# Side-chain preferences of a minibinder against a Uma2 family endonuclease

A tryptophan on a β-strand, flanked by aliphatic side chains and an arginine-bearing helix, distinguished the site studied here. The target was a Uma2 family endonuclease from Catenuloplanes. All structures and outcomes below were predicted by a structural model and, though plausible, were never verified by experiment.

Target sequence: MASPTFMHQEICLAVYEALKRNCPRGLRPALDLSLRVDDRNEPRPDVLVANPARGRRTPLPIEDAVVVAEVVSPTSTIRDQRDKVELYARAGVKAYWLIDPYHDRLVLTEWTLVGDAYQITAKTDGVFTTEVPWPVTLDLPALLRHCNELFGPPEDDAP

Starting minibinder: SERFRELRDAVQGVFRLFRRALARLAEGPSGESLRALARFLDAFEKAVEEAVERAIEEDEDADEEDFEDFLFPFEADIAYFRQKIAELLRAHQ

Backbone model:
Amino acid sequence: MASPTFMHQEICLAVYEALKRNCPRGLRPALDLSLRVDDRNEPRPDVLVANPARGRRTPLPIEDAVVVAEVVSPTSTIRDQRDKVELYARAGVKAYWLIDPYHDRLVLTEWTLVGDAYQITAKTDGVFTTEVPWPVTLDLPALLRHCNELFGPPEDDAP
Amino acid sequence: SERFRELRDAVQGVFRLFRRALARLAEGPSGESLRALARFLDAFEKAVEEAVERAIEEDEDADEEDFEDFLFPFEADIAYFRQKIAELLRAHQ
Repeated sequence: MASPTFMHQEICLAVYEALKRNCPRGLRPALDLSLRVDDRNEPRPDVLVANPARGRRTPLPIEDAVVVAEVVSPTSTIRDQRDKVELYARAGVKAYWLIDPYHDRLVLTEWTLVGDAYQITAKTDGVFTTEVPWPVTLDLPALLRHCNELFGPPEDDAP
Repeated sequence: SERFRELRDAVQGVFRLFRRALARLAEGPSGESLRALARFLDAFEKAVEEAVERAIEEDEDADEEDFEDFLFPFEADIAYFRQKIAELLRAHQ
């Protein structure tokens, strides 16, 4: 896995703090942990919220994860993104967030589990709010302004 | 396949027109127009899903993964536009 950019890390930290603010007792946010789904699938999401009871183990069993969030990397394909959505839905993860830093916007897509399948319940570049599984707010325009203040405005050329 | 390419191009064209309509409504909002656009979006989503189903049924060589790769960003774009309309409706009130 390629090393993340500084901006990627800033976005992951903002997501972590948003999840932490109202996180229920018995759950803890974490960064960059391997999750065991099965013998062929050990994803390593950027941010997650999980039951820490088995936190001395690696990888952590996927059933302990409640929320997973990832920041899109330049090498991610549509097939890769779709495969992740299907994987987390099958594993019973309650909510999956994908944050896409693209030019002068941060776009968040939220999938939530309805029955045994994911449904898209938000896609926004504004202030994101959700109640699933607990109240979370993430101000995407404010985060983008913070990133632009630190790193300068995005360049027009997209690799 | 050729059918998926034609459908993709048609969808992109409709989304371009949709973006223009939303930009105009962001500058001069109308609740009636925003709700009409939401209804159009719902109908458009259904029509595209039905067209994909027909394309798969008529072409026995169709790869279901190509269909899913087409629909994945399409459903995400529909969700984005639906939420922009909702945001404009809330701000208009």

The binder initially engaged through helix 3, with acidic residues facing target Arg79 and Arg82, and Phe72 against the target's tryptophan, Trp111. Each mutant carried several swaps in the binder and was compared with the template, the best design up to that point.

## 1. F72V+A76Y+Y80Q

With F72V+A76Y+Y80Q, all in helix 3, computed binding fell steeply. In the template, Phe72 had touched target Ile78, Gln81, Arg82, Val85 and Trp111, while Ala76 and Tyr80 met target Lys123. The mutant could not be placed reliably, so lost ring contacts and crowding at position 76 were only possible causes.

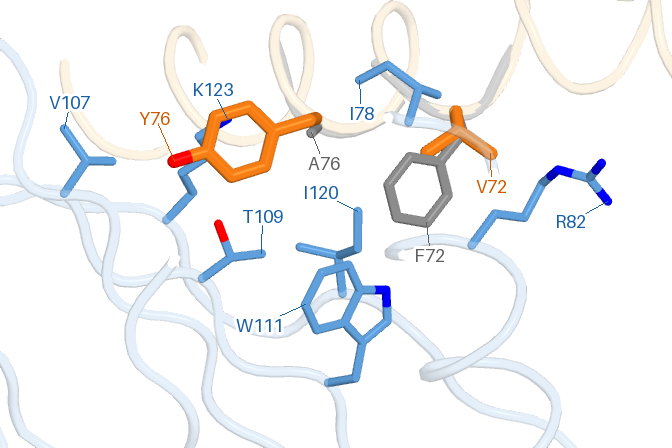
F72V and A76Y laid onto the template's pose, old side chains in gray and new in orange, with target residues including Ile78, Trp111 and Lys123 in blue. Here and below, any dashes link polar atoms that lie close in one sampled model; the text goes by what most predictions agree on, which may be fewer bonds.

## 2. D66N+F72L+A76Q

D66N+F72L+A76Q was far inferior by the score. No dependable pose emerged. Binder Asp66 had only grazed target Arg79, so suspicion fell more on losing the Phe72 ring or putting a long polar side chain at position 76.

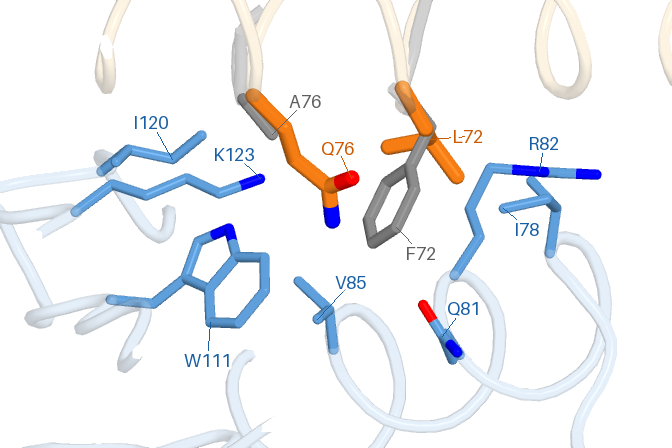
F72L and A76Q laid onto the template's pose near target Val85, Trp111 and Lys123.

## 3. G28R+P73F

The modelled interface improved greatly with G28R+P73F, which became the template. In helix 3, Pro73 had scarcely reached target Ile78, whereas Phe73 nestled among target Ile78, Gln81, Arg82, Val85 and Trp111. Loop position 28 made no lasting contact, so filling this largely hydrophobic patch, and perhaps relieving the helix of a proline, seemed the likelier explanation.

The binder also shifted, losing the salt bridge from its Glu68 to target Arg82 and bringing Arg16 of helix 1 against target Arg105.

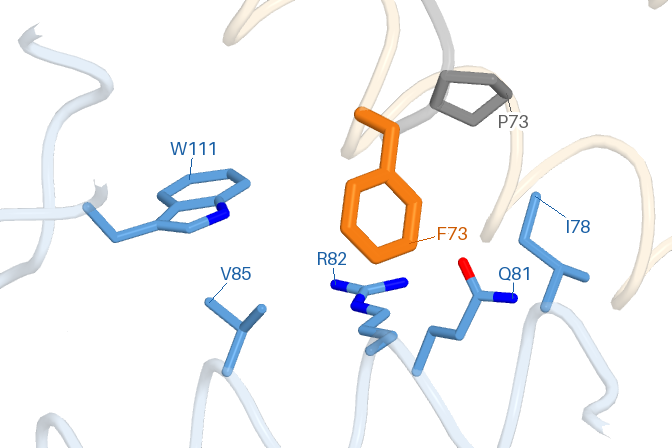
P73F beside target Ile78, Gln81, Arg82, Val85 and Trp111.

## 4. R16E+D69Q+Y80V

R16E+D69Q+Y80V was much less likely to bind, by the model. It removed the Asp69 charge that had paired with target Arg79 and Arg82, reversed the charge facing target Arg105, and shortened a side chain lying along target Ile120 to Lys123. Without a trustworthy pose, the cause remained open.

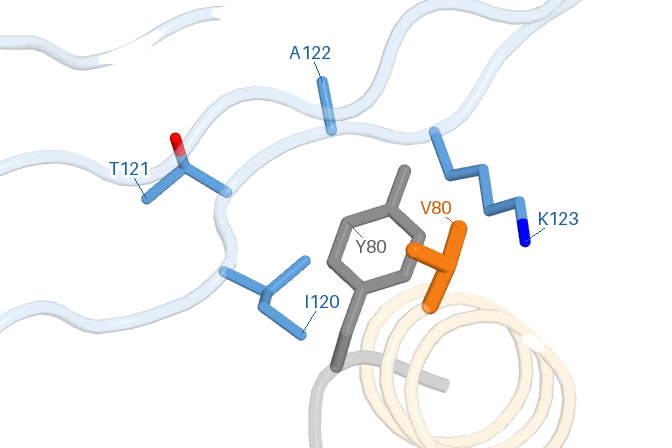
Y80V beside target Ile120, Thr121, Ala122 and Lys123.

## 5. F4L+G13E+D69A

Computed binding went up with F4L+G13E+D69A, and all three swaps were carried forward. Ala69 gave up the aspartate's salt bridges but still rested against target Ile78, Arg79 and Arg82, while binder loop residue Asp63 now paired with that Arg79. Charge at position 69 therefore appeared dispensable. In helix 1, Leu4 lost the phenylalanine's contact with target Ile78, and Glu13 had no regular partner.

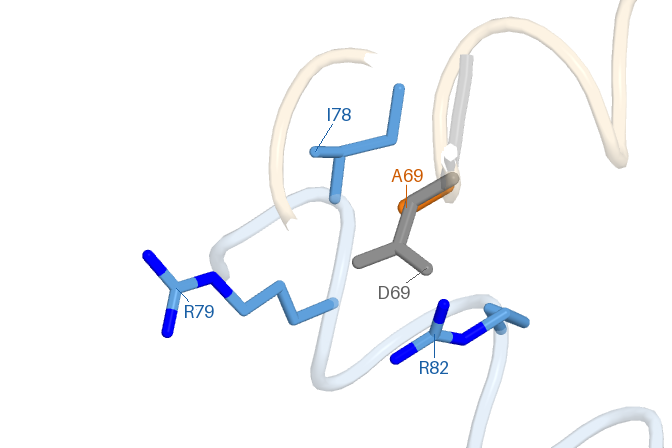
D69A beside target Ile78, Arg79 and Arg82.

## 6. Q12E+F81Y

Q12E+F81Y was predicted to be neutral, leaving the template unchanged. Glu12 in helix 1 lay against target Tyr102 as the similarly shaped glutamine had, and Tyr81 in helix 3 merely brushed target Lys123.

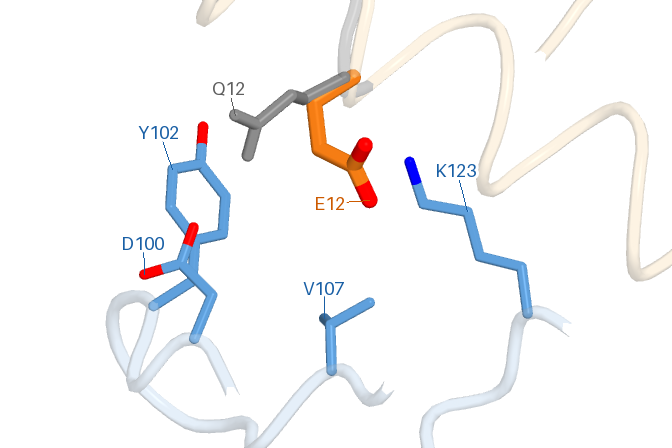
Q12E near target Asp100 and Tyr102.

## 7. D66P+F70H+Y80W

Under D66P+F70H+Y80W the modelled interface deteriorated sharply, and the binder's placement became uncertain. Asp66 had paired with target Arg79, and Phe70 had covered target Ile78. Proline may have distorted helix 3, histidine may have been too polar, or tryptophan too bulky for the target strand.

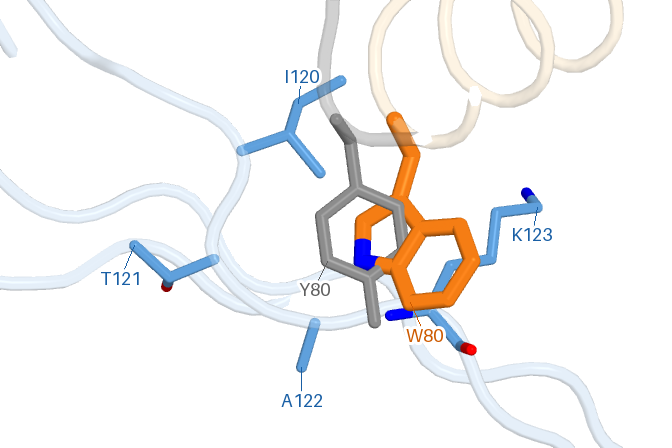
Y80W beside target Ile120 to Lys123.

## 8. Q12L+D63N+Y80H

The score rated Q12L+D63N+Y80H inferior. Neutral Asn63 lost the salt bridge to target Arg79. His80 hydrogen-bonded to the backbone of target Ile120 but no longer covered target Ala122 and Lys123. Either loss could have mattered, whereas Leu12 kept contact with target Tyr102.

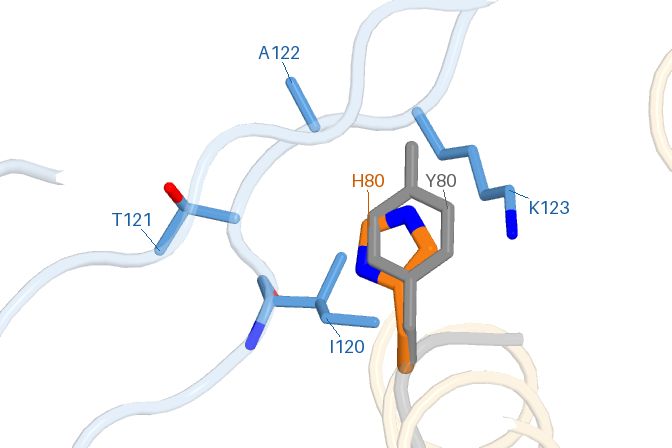
Y80H beside target Ile120 to Lys123.

## 9. Q12R+E65D+F72Y

Computed binding held level with Q12R+E65D+F72Y, which was not retained. Asp65 preserved the salt bridges to target Arg79 and Arg82, and Tyr72, like phenylalanine, lay on target Arg82, Val85 and Glu86. Arg12 added a salt bridge to target Asp100 without net benefit.

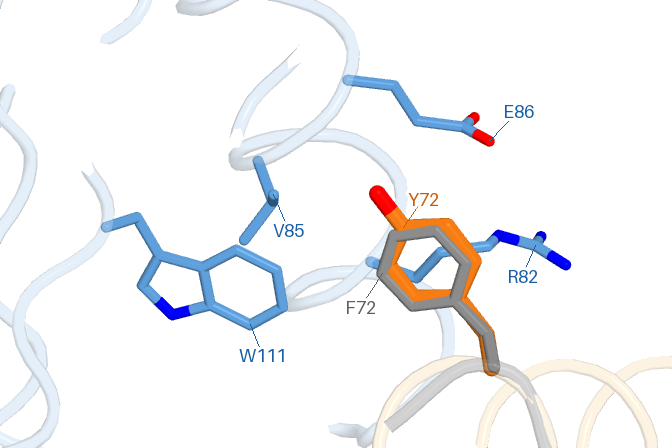
F72Y beside target Arg82, Val85, Glu86 and Trp111.

## 10. D9L+R16D+Y80I

D9L+R16D+Y80I was predicted to be strongly deleterious. Helix 1 lost the hydrogen bond from Asp9 to target Tyr102, the contact of Arg16 with target Arg105, and the salt bridge from Arg19 to target Asp125. In helix 3, Ile80 missed target Thr121 and Glu65 no longer paired with target Arg79. These losses probably compounded one another.

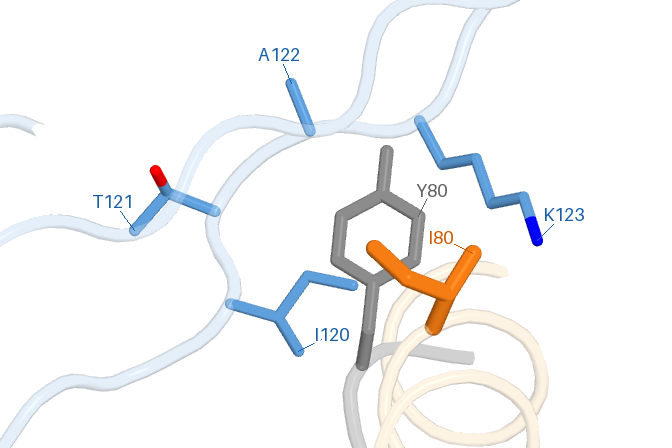
Y80I beside target Ile120 to Lys123.

## 11. F15S+D61E+Q83R

F15S+D61E+Q83R was superior by the score and became the template. In helix 3, Gln83 had lacked a stable partner, but the longer Arg83 lay along target Gln119 and hydrogen-bonded to the backbone of target Ile120. This was a plausible source of the gain, since Ser15 only skimmed target Lys123 and loop residue Glu61 made no persistent contact.

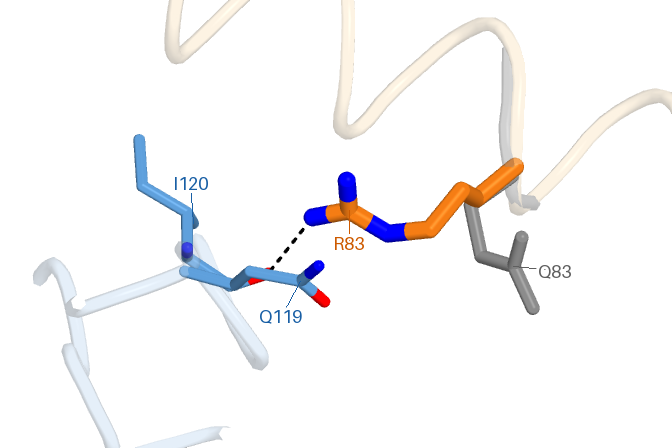
Q83R beside target Gln119 and Ile120.

## 12. E6R+R16A+H92L

By the model, E6R+R16A+H92L was about as likely to bind as the template, which stayed. Ala16 largely withdrew from target Arg105, perhaps trading lost packing for reduced repulsion. Binder positions 6 and 92 remained unengaged.

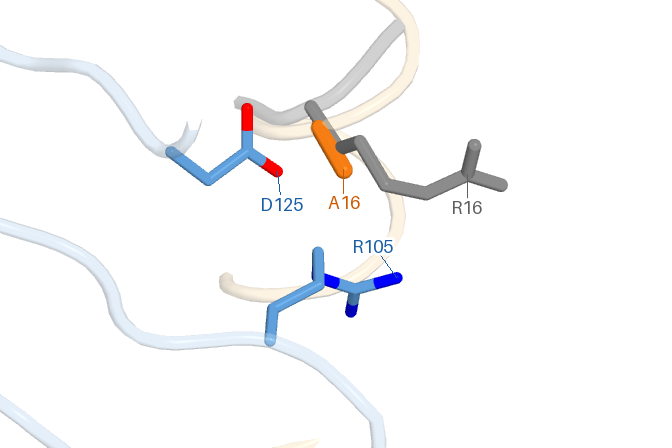
R16A near target Arg105 and Asp125.

## 13. Q12E+I85V

Q12E+I85V made no appreciable difference to computed binding and was set aside. Glu12 stayed against target Tyr102 but lost the glutamine's hydrogen bond to target Asp100, suggesting that this bond contributed little. Binder position 85 had no consistent target contact.

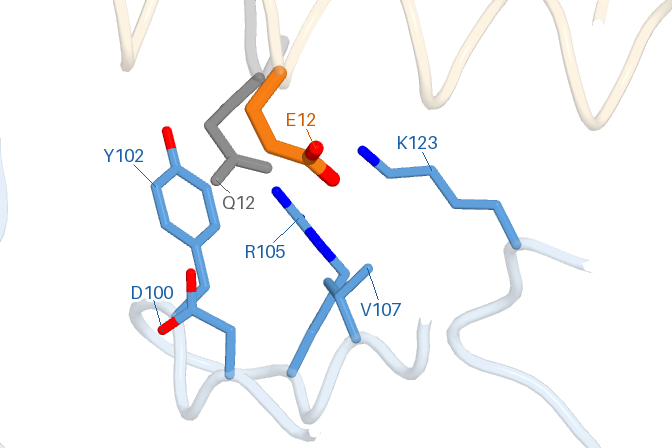
Q12E near target Asp100, Tyr102 and Arg105.

## 14. F72I+R83K

The modelled interface deteriorated with F72I+R83K. Ile72 kept target Arg82 but lost target Val85 and Glu86. Lys83 hardly reached target Gln119 and lacked the backbone hydrogen bond. Conserving hydrophobicity and charge was apparently insufficient when side-chain shape changed.

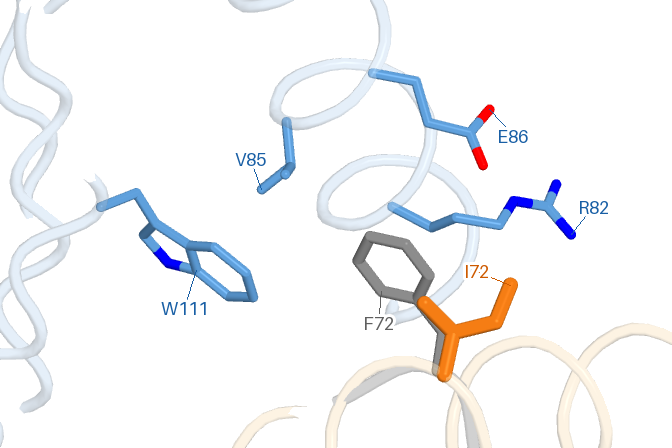
F72I beside target Arg82, Val85, Glu86 and Trp111.

## 15. E65D+F72A

For E65D+F72A, computed binding dropped a long way. Ala72 fell out of contact, and the shorter Asp65 lost the salt bridge to target Arg82. Because E65D had been tolerated alongside an aromatic residue 72 in mutant 9, the missing ring was the likelier cause.

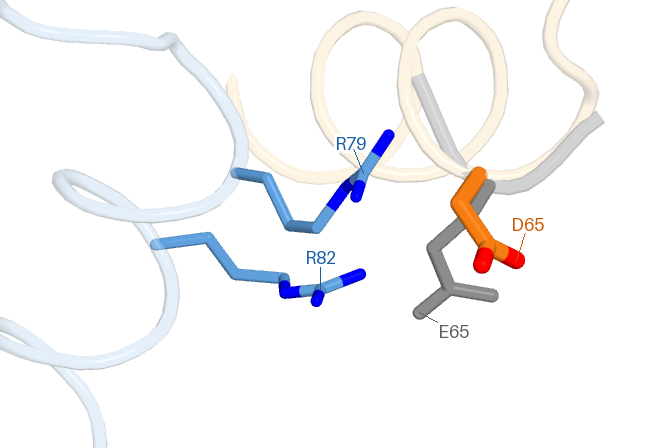
E65D beside target Arg79 and Arg82.

## 16. D9K+A69R+D77Q

The model made D9K+A69R+D77Q far less likely to bind and found no convincing pose. Arginine at position 69 would have brought bulk and positive charge next to target Arg79 and Arg82. The other swaps removed the aspartates that had bonded to target Tyr102 and Lys123, so each could have contributed.

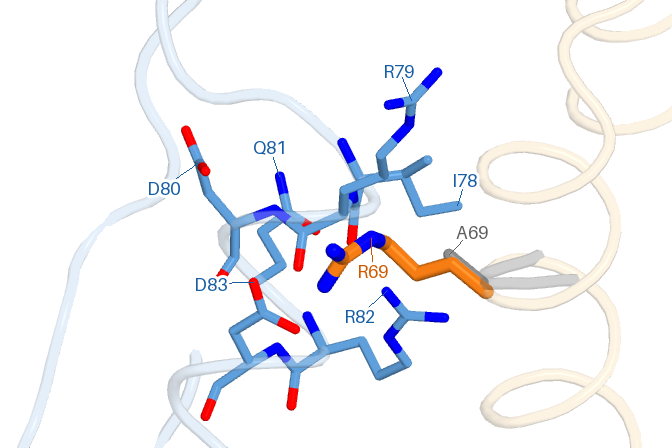
A69R laid onto the template's pose near target Ile78, Arg79 and Arg82.

## 17. D66H+F72Y

D66H+F72Y was predicted to be deleterious. His66 leaned on target Ile78 and Arg79 but lacked the aspartate's salt bridge. Tyr72 preserved the ring contacts, as in mutant 9, which pointed to the lost charge as the probable cost.

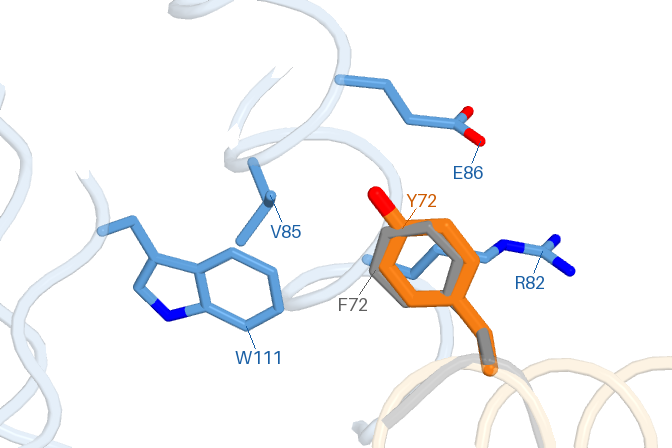
F72Y beside target Arg82, Val85, Glu86 and Trp111.

## The resulting design and the target's preferences

Mutant 11 was the best overall and far superior to the start by the score. It had accumulated F4L+G13E+F15S+G28R+D61E+D69A+P73F+Q83R, and its interface was predicted with confidence.

Final sequence: SERLRELRDAVQEVSRLFRRALARLAERPSGESLRALARFLDAFEKAVEEAVERAIEEDEEADEEDFEAFLFFFEADIAYFRRKIAELLRAHQ

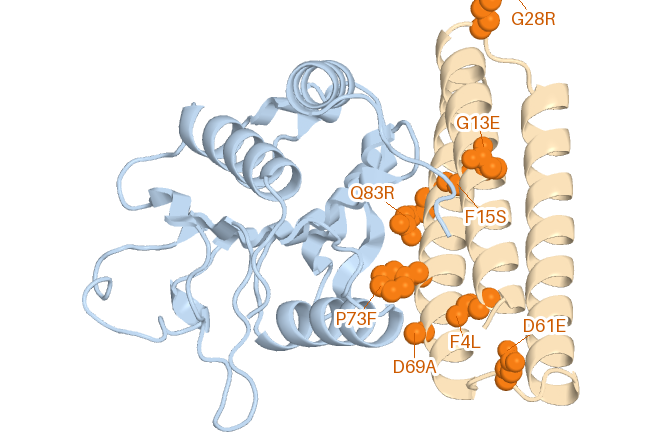
The final complex, with the target in pale blue, the binder in pale orange and side chains that differ from the start as orange spheres.

The predictions favored an interface carried by binder helix 3, although no swap was tested alone. Aromatic rings suited position 73, against target Ile78, Val85 and Trp111, and position 72, over target Arg82 to Glu86. Small alanines fitted at 69 and 76. Binder Tyr80 and Arg83 covered the target strand from Gln119 to Lys123.

Around this core, the model favored acids at binder positions 63, 65 and 66 facing target Arg79 and Arg82, at 77 facing target Lys123, and at 9 facing target Tyr102. Position 12 was comparatively permissive. Changes to avoid, judging from the mutants that contained them, were a non-aromatic residue at 72, replacement of Tyr80, bulk at 76, arginine at 69, and loss of the acid at 63 or 66.